Target: Restriction modification system DNA specificity subunit, from Mycoplasma haematolamae.

Target sequence: MVERGKTPKVNHRDYWEGGHINFLISGELNWNYLEDSHSKVTQKAVEECSLKIQPPGTVLLSTNTIVRASILSAFCAHSTDSTAICVTQTPCVSEYLFYYFQLIFEGVKKTEQGSARHAIDKKKIRSLRIPFTSFAEQKEVVREIESRFALVSSIEKLGSDFELLKKVALKETFSLLEGS

Starting binder sequence: SEEAEKKVYKEFLSFLEKNPGSSVKEDIEFFLKSAKKNGFKKINEEVLSFLKLMILLMIFMRVIYRLQQ

The predicted pose of the binder on its target:
């Protein structure tokens, strides 16, 4: 399910004062999990503005010029400058969508700024649809991504030159295989 | 630098294209050699962020290639 957010009028104090319901704006989306929000709205705002409360596991995308995404860890309403992708009734893994969006939109961002991504065929990438695989395959892909990201984080901790990085990357990969 | 990133990216994509059966070890080793050759002398947050994007690229290109078969 894909749903754009709605923004209650900011000068309508009854929508905001004393509010307990999370309300996210696109500026808070930064490739992370979100369990809280800077702003809160009241139940009155939810009812009168017909706000949709998105469940945990929902992927939020900003709809402005710079696309960023986050995964909800709590129930949240969200502003008009973001779109929610709720995976509850679909064979979709939230992290799979999140990492795919990170590749596409971070890659596009660097390409538009004349980054290393310029060699990517923009027409080919824009014609690509989300590579929809089985739920089980999506979980496997996510596990593989996160395993490799853990390796990268271990390398950062060592603060090493490129030769040491190669050695650590190989050792960590080998240890993971043996230790399982 | 932006120019160094472009060179590393182009070299890495070319490598993956010419070596579809390459291992994770081979891919990482090639990336690091290319980065060093193109002026990345220290492992910092920028280089690691770039590596993460290349990991995502490698994995999703494999998935997309498999789906086109």
């Amino acid at each position: 399910m894909v749903e754009r957010g709605k923004t209650p009028k900011v000068n309508h104090r009854d929508y905001w004062e004393g509010g307990h319901i999370n309300f996210l704006i696109s500026g808070e989306l930064n490739w992370n999990y979100l369990e809280d929000s800077h702003s809160k709205v009241t139940q009155k705002a939810v009812e009168e503005c017909s706000l949709k409360i998105q469940p945990p596991g929902t992927v939020l995308l900003s709809t402005n010029t710079i696309v960023r995404a986050s995964i909800l860890s709590a129930f949240c309403a969200h502003s008009t400058d973001s779109t929610a992708i709720c995976v509850t009734q679909t064979p979709c893994v939230s992290e799979y969508l999140f990492y795919y969006f990170q590749l596409i939109f971070e890659g596009v961002k660097k390409t538009e700024q004349g980054s290393a991504r310029h060699a990517i065929d923009k027409k080919k990438i824009r014609s690509l649809r989300i590579p929809f695989t089985s739920f089980a395959e999506q979980k496997e892909v996510v596990r593989e991504i996160e395993s490799r990201f853990a390796l990268v984080s271990s390398i950062e901790k060592l603060g090493s030159d490129f030769e040491l990085l190669k050695k650590v990357a190989l050792k960590e990969t080998f240890s993971l295989l043996e230790g399982s | 630098s932006e120019e160094a990133e472009k060179k590393v990216y182009k070299e890495f994509l070319s490598f993956l294209e010419k070596n579809p059966g390459s291992s994770v070890k081979e891919d990482i080793e090639f990336f690091l050699k290319s980065a060093k050759k193109n002026g990345f002398k220290k492992i910092n947050e920028e280089v690691l962020s770039f590596l993460k994007l290349m990991i995502l690229l490698m994995i999703f290109m494999r998935v997309i290639y498999r789906l086109q078969q």

The structures and binding outcomes here are all computed, and only experiments could confirm them.

## Candidate 1: Lys10→Pro, Ile55→Pro, Phe60→Val

The first candidate carries three substitutions in the binder: Lys10→Pro in helix 1, and Ile55→Pro and Phe60→Val in helix 3. Predicted affinity decreases sharply, and the starting design remains the baseline. In that baseline, Lys10 has no steady partner on the target, Ile55 rests against the target's Arg148 and Phe149, and Phe60 fills a pocket formed by the target's Tyr96, Tyr99, Tyr100, Leu103, Pro131 and Ile145. The candidate gives no reliable pose, so its new contacts cannot be read. A likely reason is that proline disrupts helices, and two are introduced here. Valine is also smaller than phenylalanine and has no aromatic ring, but its share of the loss cannot be separated out.

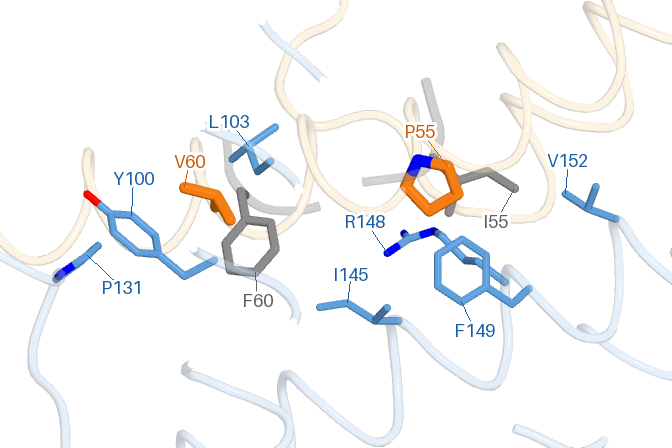
The substitutions Phe60→Val and Ile55→Pro, with old side chains in gray, new ones in orange and target residues, including Tyr100, Leu103, Ile145 and Phe149, in blue. The close-ups each come from a single predicted structure, whose polar contacts are dashed; a bond that most other predictions lack is treated as absent in the text.

## Candidate 2: Glu2→Gln, Leu51→Pro, Arg62→Leu

This candidate combines Glu2→Gln near the start of helix 1 with Leu51→Pro and Arg62→Leu in helix 3. It underperforms the baseline in silico by a wide margin and is not carried forward. Glu2 makes no steady contact beforehand. Leu51 sits against the target's Val152, and Arg62 forms a salt bridge with the target's Glu144. Again the model settles on no dependable pose. Leucine has no charge with which to keep that salt bridge, and proline is a poor fit inside a helix; either could contribute, and the combination does not show which matters more.

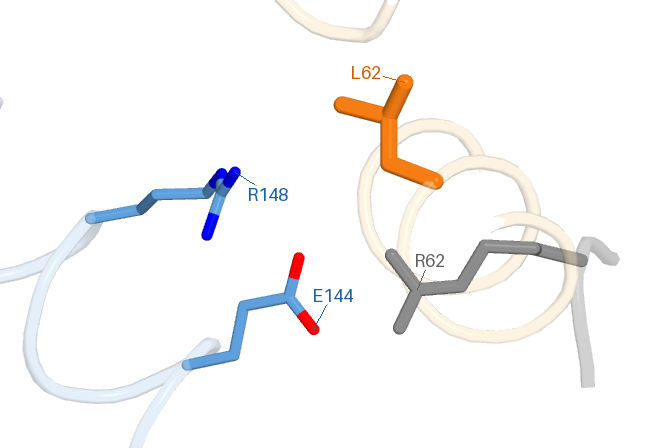
Arg62→Leu, with the variant laid onto the earlier design's pose, beside the target's Glu144 and Arg148.

## Candidate 3: Leu32→Phe, Ile43→Asn, Val47→Phe

Three substitutions fall in and around the second half of the binder's helical hairpin: Leu32→Phe in helix 2, Ile43→Asn in the following loop, and Val47→Phe early in helix 3. Computed binding goes up by a large margin, and this candidate becomes the baseline. Leu32 originally touches the target's Phe162, Leu165 and Lys166, whereas Phe32 is modelled against Lys167. Ile43 had rested on Ser160, Asp161, Phe162 and Leu165; Asn43 keeps only a marginal contact with Phe162. Val47 had grazed Phe162, and Phe47 now makes firm contact with it. The larger aromatic side chain at 47 plausibly helps by meeting an aromatic target residue, but the three changes arrive together and none can be credited alone. Elsewhere, Phe60 loses its contact with Pro131.

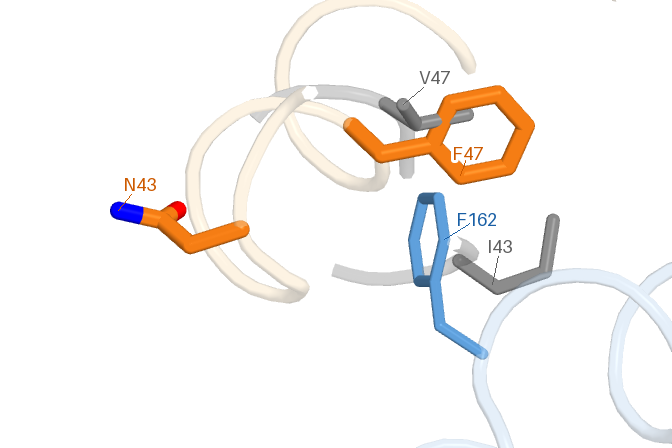
Ile43→Asn and Val47→Phe, with the old binder laid onto the new pose, near the target's Phe162.

## Candidate 4: Glu29→Tyr, Leu53→Pro, Leu56→Met

Here Glu29→Tyr in helix 2 joins Leu53→Pro and Leu56→Met in helix 3. The combination is computed to be strongly unfavorable, so the baseline stays. Glu29 loses its contact with the target's Lys171. Leu53 had covered Leu103, Glu106, Gly107 and Lys110, but Pro53 only grazes Leu103 and Gly107. Met56 retains all of leucine's partners: Tyr99, Gln102, Leu103, Ile145 and Phe149. The clearest visible damage is therefore at position 53, where proline probably disturbs the helix as well as covering less of the target. Lys6 also loses Lys110, and Leu67 loses Thr133.

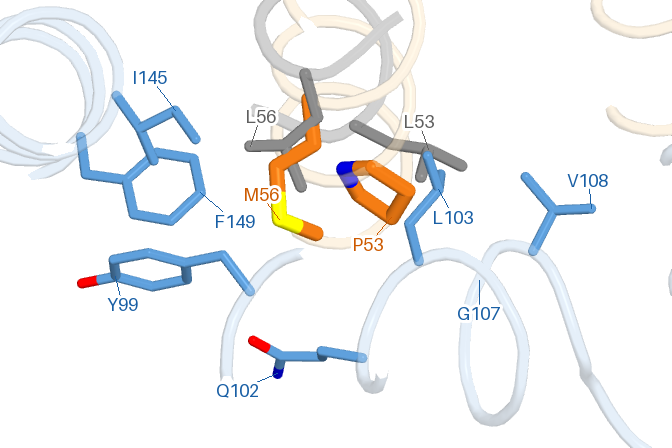
Leu56→Met and Leu53→Pro, facing target residues that include Tyr99, Leu103, Gly107 and Phe149.

## Candidate 5: Ser23→Thr, Phe32→Leu

Ser23→Thr, in the loop between helices 1 and 2, accompanies Phe32→Leu, which restores the starting residue in helix 2. Predicted affinity falls steeply, and the baseline is unchanged. Thr23 gains only a faint contact with the target's Arg148. Leu32 trades Lys167 for Phe162, which looks reasonable for a greasy side chain, yet the whole binder shifts. Glu5 loses its salt bridge with Lys110, Lys6 loses its contact with the same residue, and Tyr9 leaves Gly107. New contacts from helix 1 to His118 and Ala119 do not compensate in the prediction. The contacts do not reveal why such modest substitutions accompany so large a shift.

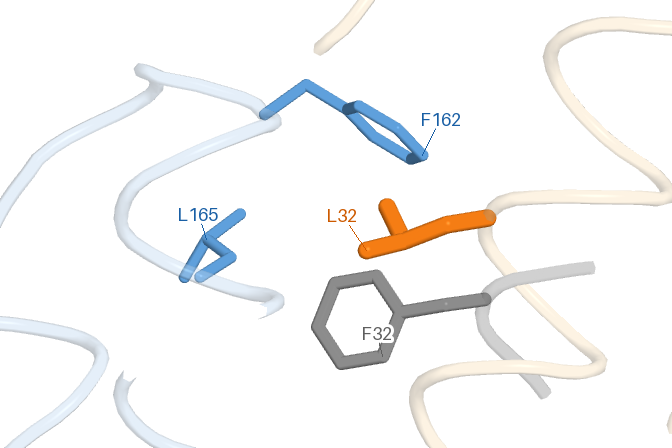
Phe32→Leu, with the old binder laid onto the new pose, near the target's Phe162 and Leu165.

## Candidate 6: Ser23→Arg, Leu51→Ile, Lys52→Met

This candidate changes Ser23→Arg in the first loop, and Leu51→Ile and Lys52→Met in helix 3. It underperforms in silico by a large margin, leaving the baseline in place. Arg23 finds no steady partner, just like the serine before it. Ile51 keeps the target's Val152 but exchanges Leu170 for Ala169. Met52 keeps Phe149 and loses Val152. The pose moves, and helix 1 again gives up its contacts with Lys110 and Gly107. Arg62 gains a salt bridge with Glu144, but that is not enough to rescue the computed result. Methionine removes lysine's positive charge, a possible factor among three simultaneous changes.

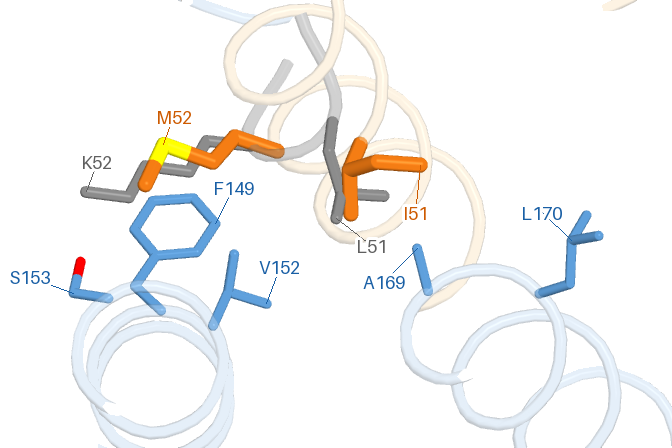
Leu51→Ile and Lys52→Met, beside the target's Phe149, Val152, Ser153, Ala169 and Leu170.

## Candidate 7: Phe32→Trp, Ile55→Phe, Ile64→Trp

Three larger aromatic side chains enter at once: Phe32→Trp in helix 2, with Ile55→Phe and Ile64→Trp in helix 3. The result is predicted to be much weaker binding, and the baseline is retained. Trp32 loses the contact with Lys167 and finds no steady replacement. Phe55 keeps Arg148 but swaps Phe149 and Phe174 for Val152 and Leu170. Trp64 actually touches more of the target, adding Arg129 and Ile130 to Pro131. The binder shifts as a whole, perhaps because the added bulk cannot be accommodated in the original arrangement. More contact at one position does not guarantee a better computed complex.

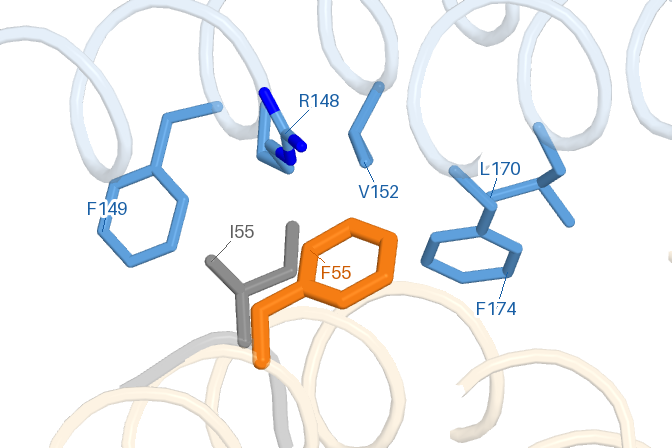
Ile55→Phe, among the target's Arg148, Phe149, Val152, Leu170 and Phe174.

## Candidate 8: Ile28→Val, Leu56→Arg

Ile28→Val in helix 2 is paired with Leu56→Arg in the middle of helix 3. Computed binding goes down markedly, so this candidate is set aside. In the baseline, Ile28 meets the target's Lys171 and Phe174, while Leu56 sits among Tyr99, Gln102, Leu103, Ile145 and Phe149. No trustworthy pose emerges afterwards. Ile28→Val is a mild trim; Leu56→Arg places a positive charge in a largely greasy and aromatic pocket, which is the more likely source of trouble.

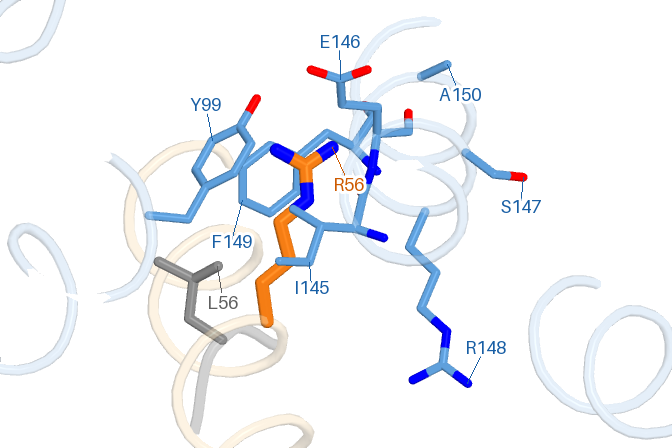
Leu56→Arg, with the variant laid onto the earlier design's pose, near target residues that include Tyr99, Ile145, Arg148 and Phe149.

## Candidate 9: Lys6→Glu, Phe32→Trp, Lys52→Leu

The substitutions are Lys6→Glu in helix 1, Phe32→Trp in helix 2 and Lys52→Leu in helix 3. Together they are computed to be highly unfavorable, and the baseline does not move. Lys6 lies against the target's Lys110, Phe32 against Lys167, and Lys52 against Phe149 and Val152. The new complex has no pose firm enough to interpret. Glu6 could in principle attract Lys110, so charge alone does not explain the drop, and the three effects remain entangled.

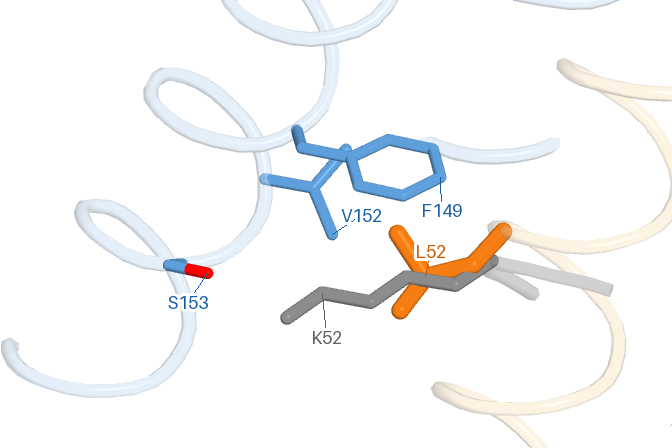
Lys52→Leu, beside the target's Phe149, Val152 and Ser153.

## Candidate 10: Lys6→Arg, Leu57→Trp

Lys6→Arg in helix 1 comes with Leu57→Trp in helix 3. This pair underperforms the baseline badly in silico. Yet several contacts look attractive: Arg6 forms a salt bridge with the target's Glu112, Trp57 still touches Leu103, Phe60 regains Pro131, and Arg62 pairs with Glu144. On the other side of the ledger, neighboring Leu53 loses Leu103 and Gly107. The bulk of tryptophan may be crowding that neighbor, though the contacts alone do not account for so large a decline.

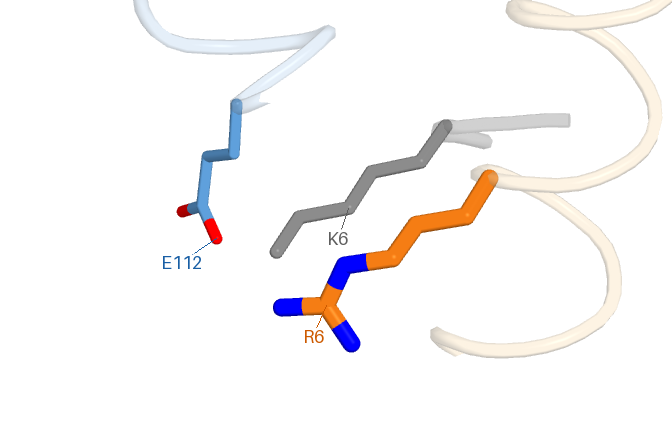
Lys6→Arg, with the old binder laid onto the new pose, near the target's Glu112.

## Candidate 11: Leu56→Arg, Phe60→Leu, Leu67→Trp

All three substitutions lie in helix 3: Leu56→Arg, Phe60→Leu and Leu67→Trp. Predicted affinity decreases by a large amount, and the baseline holds. Arg56 keeps only Phe149 from leucine's five partners. Leu60 leaves Tyr96, Tyr100 and Val141, and touches Tyr99, Gln102, Leu103, Ile145 and Phe149, the very set that Leu56 had occupied. Trp67 abandons Pro131 and Thr133 for Val141. The pose slides, and helix 1 loses its contacts with Lys110. One reading is that the greasy pocket accepts Leu60 in place of the charged Arg56, pulling the helix out of register.

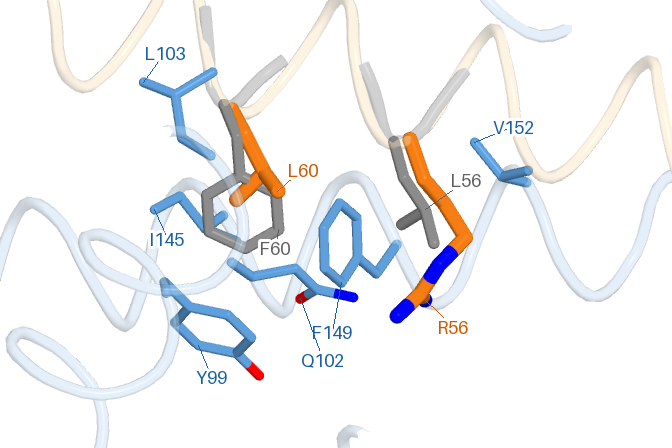
Phe60→Leu and Leu56→Arg, with the old binder laid onto the new pose, around target residues that include Tyr99, Leu103, Ile145 and Phe149.

## Candidate 12: Leu51→Ala, Phe60→Val, Leu67→His

Helix 3 again takes every substitution: Leu51→Ala, Phe60→Val and Leu67→His. The candidate is computed to be far less favorable than the baseline. Before the change, Leu51 touches the target's Val152 and Leu170, Phe60 fills the tyrosine-rich pocket, and Leu67 meets Pro131 and Thr133. Afterwards no pose is reliable. Alanine and valine are both smaller than the residues they replace, so lost greasy contact is a plausible cause, without a way to divide it among the positions.

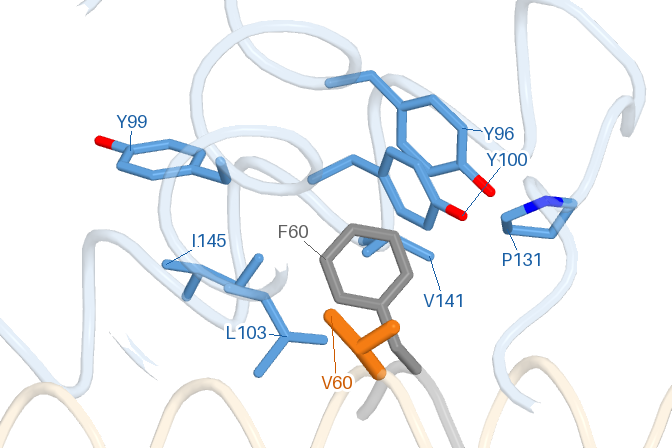
Phe60→Val, among target residues that include Tyr96, Tyr99, Tyr100, Leu103 and Ile145.

## Candidate 13: Lys52→Phe, Leu56→His

Lys52→Phe and Leu56→His sit one turn apart on helix 3. Computed binding drops heavily, and the baseline stands. Lys52 had rested on Phe149 and Val152, and Leu56 in its pocket beside Phe149. The model offers no confident arrangement for the replacements. Histidine is more polar than leucine and probably suits that pocket less well; whether Phe52 also hurts cannot be told from the pair.

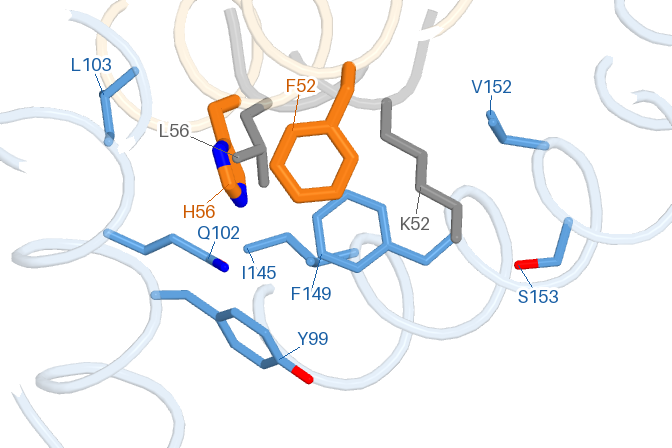
Leu56→His and Lys52→Phe, near target residues that include Tyr99, Leu103, Phe149 and Val152.

## Candidate 14: Phe32→Asp, Lys52→Leu

Phe32→Asp in helix 2 is combined with Lys52→Leu in helix 3. The pair is predicted to bind much more weakly than the baseline. Phe32 had touched the target's Lys167, and Lys52 had touched Phe149 and Val152, but the new pose is too uncertain to compare. An acidic residue might seem suited to nearby lysines, so the loss suggests that aromatic bulk at 32 matters more, with the change at 52 clouding that inference.

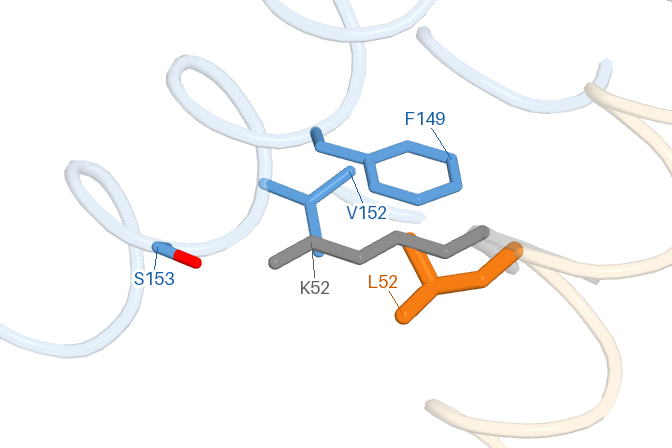
Lys52→Leu, beside the target's Phe149, Val152 and Ser153.

## Candidate 15: Phe32→Leu, Phe47→Ile

Phe32→Leu in helix 2 and Phe47→Ile in helix 3 replace two aromatic side chains with aliphatic ones. This candidate falls well short of the baseline in silico. Leu32 gains the target's Phe162, Lys166 and Leu170 in place of Lys167, and Ile47 still reaches Phe162. Lys6, however, loses Lys110. Contact lists alone would not forecast such a drop; the loss of both aromatic rings is a possible reason.

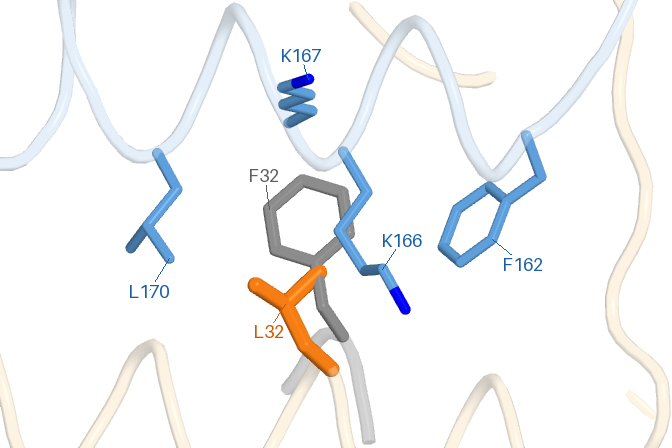
Phe32→Leu, near the target's Phe162, Lys166, Lys167 and Leu170.

## Candidate 16: Leu13→Lys, Asn44→Ser

Leu13→Lys in helix 1 is paired with Asn44→Ser in the loop before helix 3. The candidate outperforms the baseline in silico by a clear margin and becomes the new baseline. Neither position 13 residue makes steady contact with the target. Asn44 had only grazed Ser160 and Lys166, and Ser44 lets go of both. Lys6 gains Thr111 while Tyr9 loses Gly107. These small exchanges do not explain the improvement. Lysine is more soluble than leucine where no target contact needs grease, but that remains a guess.

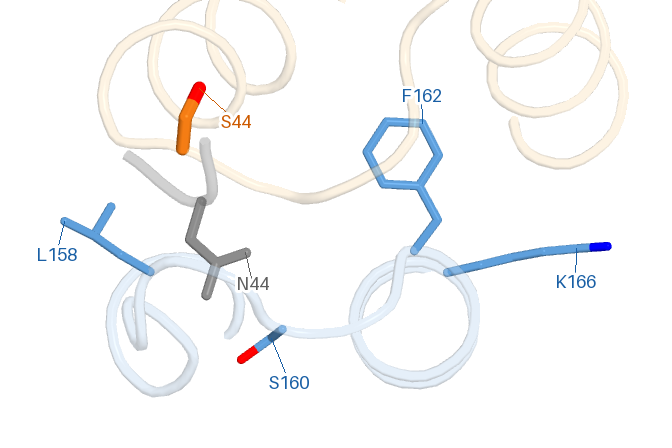
Asn44→Ser, near the target's Leu158, Ser160, Phe162 and Lys166.

## The overall best

Candidate 16 is the overall best, with five substitutions relative to the start: Leu13→Lys, Leu32→Phe, Ile43→Asn, Asn44→Ser and Val47→Phe. Its computed binding is far more favorable than the starting design's.

Final binder sequence: SEEAEKKVYKEFKSFLEKNPGSSVKEDIEFFFKSAKKNGFKKNSEEFLSFLKLMILLMIFMRVIYRLQQ

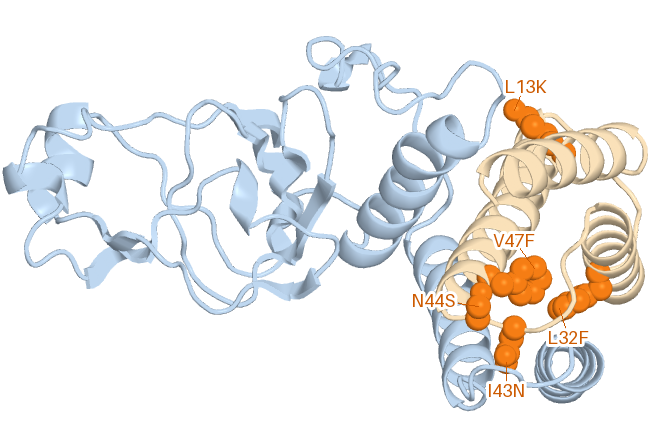
The whole final complex, with the target in pale blue, the binder in pale orange and the side chains that differ from the start as orange spheres.

## What this target wants from a binder

The predictions favor a long, greasy helix 3 as the core of the interface. Leu56 and Phe60 fill the pocket around the target's Tyr99, Leu103 and Ile145, flanked by Leu53, Leu57 and Ile55. Every candidate that alters 56 or 60 scores far worse, including the mild Leu56→Met, though always alongside other changes. Charge at 56 and reduced size at 60 are the clearest risks.

Near the target's Phe162, the predictions favor aromatic residues at 32 and 47. At 32, leucine, tryptophan and aspartate all accompany large losses from the improved baseline, so size and shape seem to matter as well as greasiness. Asn43 suits the adjoining loop: in the final model its side chain hydrogen-bonds to the backbone of the target's Gly159 and Ser160.

Lys52 is worth keeping, since methionine, leucine and phenylalanine there all appear in failing combinations. In the final model it touches Phe149 and Val152 and hydrogen-bonds to Ser153. At the edge, Glu5 forms a salt bridge with the target's Lys110, and Lys10 one with Glu112. Such charged pairs look supportive rather than sufficient: candidates 6 and 10 gain a salt bridge and still decline.

The predictions advise against proline within helix 3, and against assuming that extra bulk or extra contacts will help. Positions without steady target contact, such as 13, appear more open to change, but because substitutions were always combined, each of these lessons deserves a test on its own.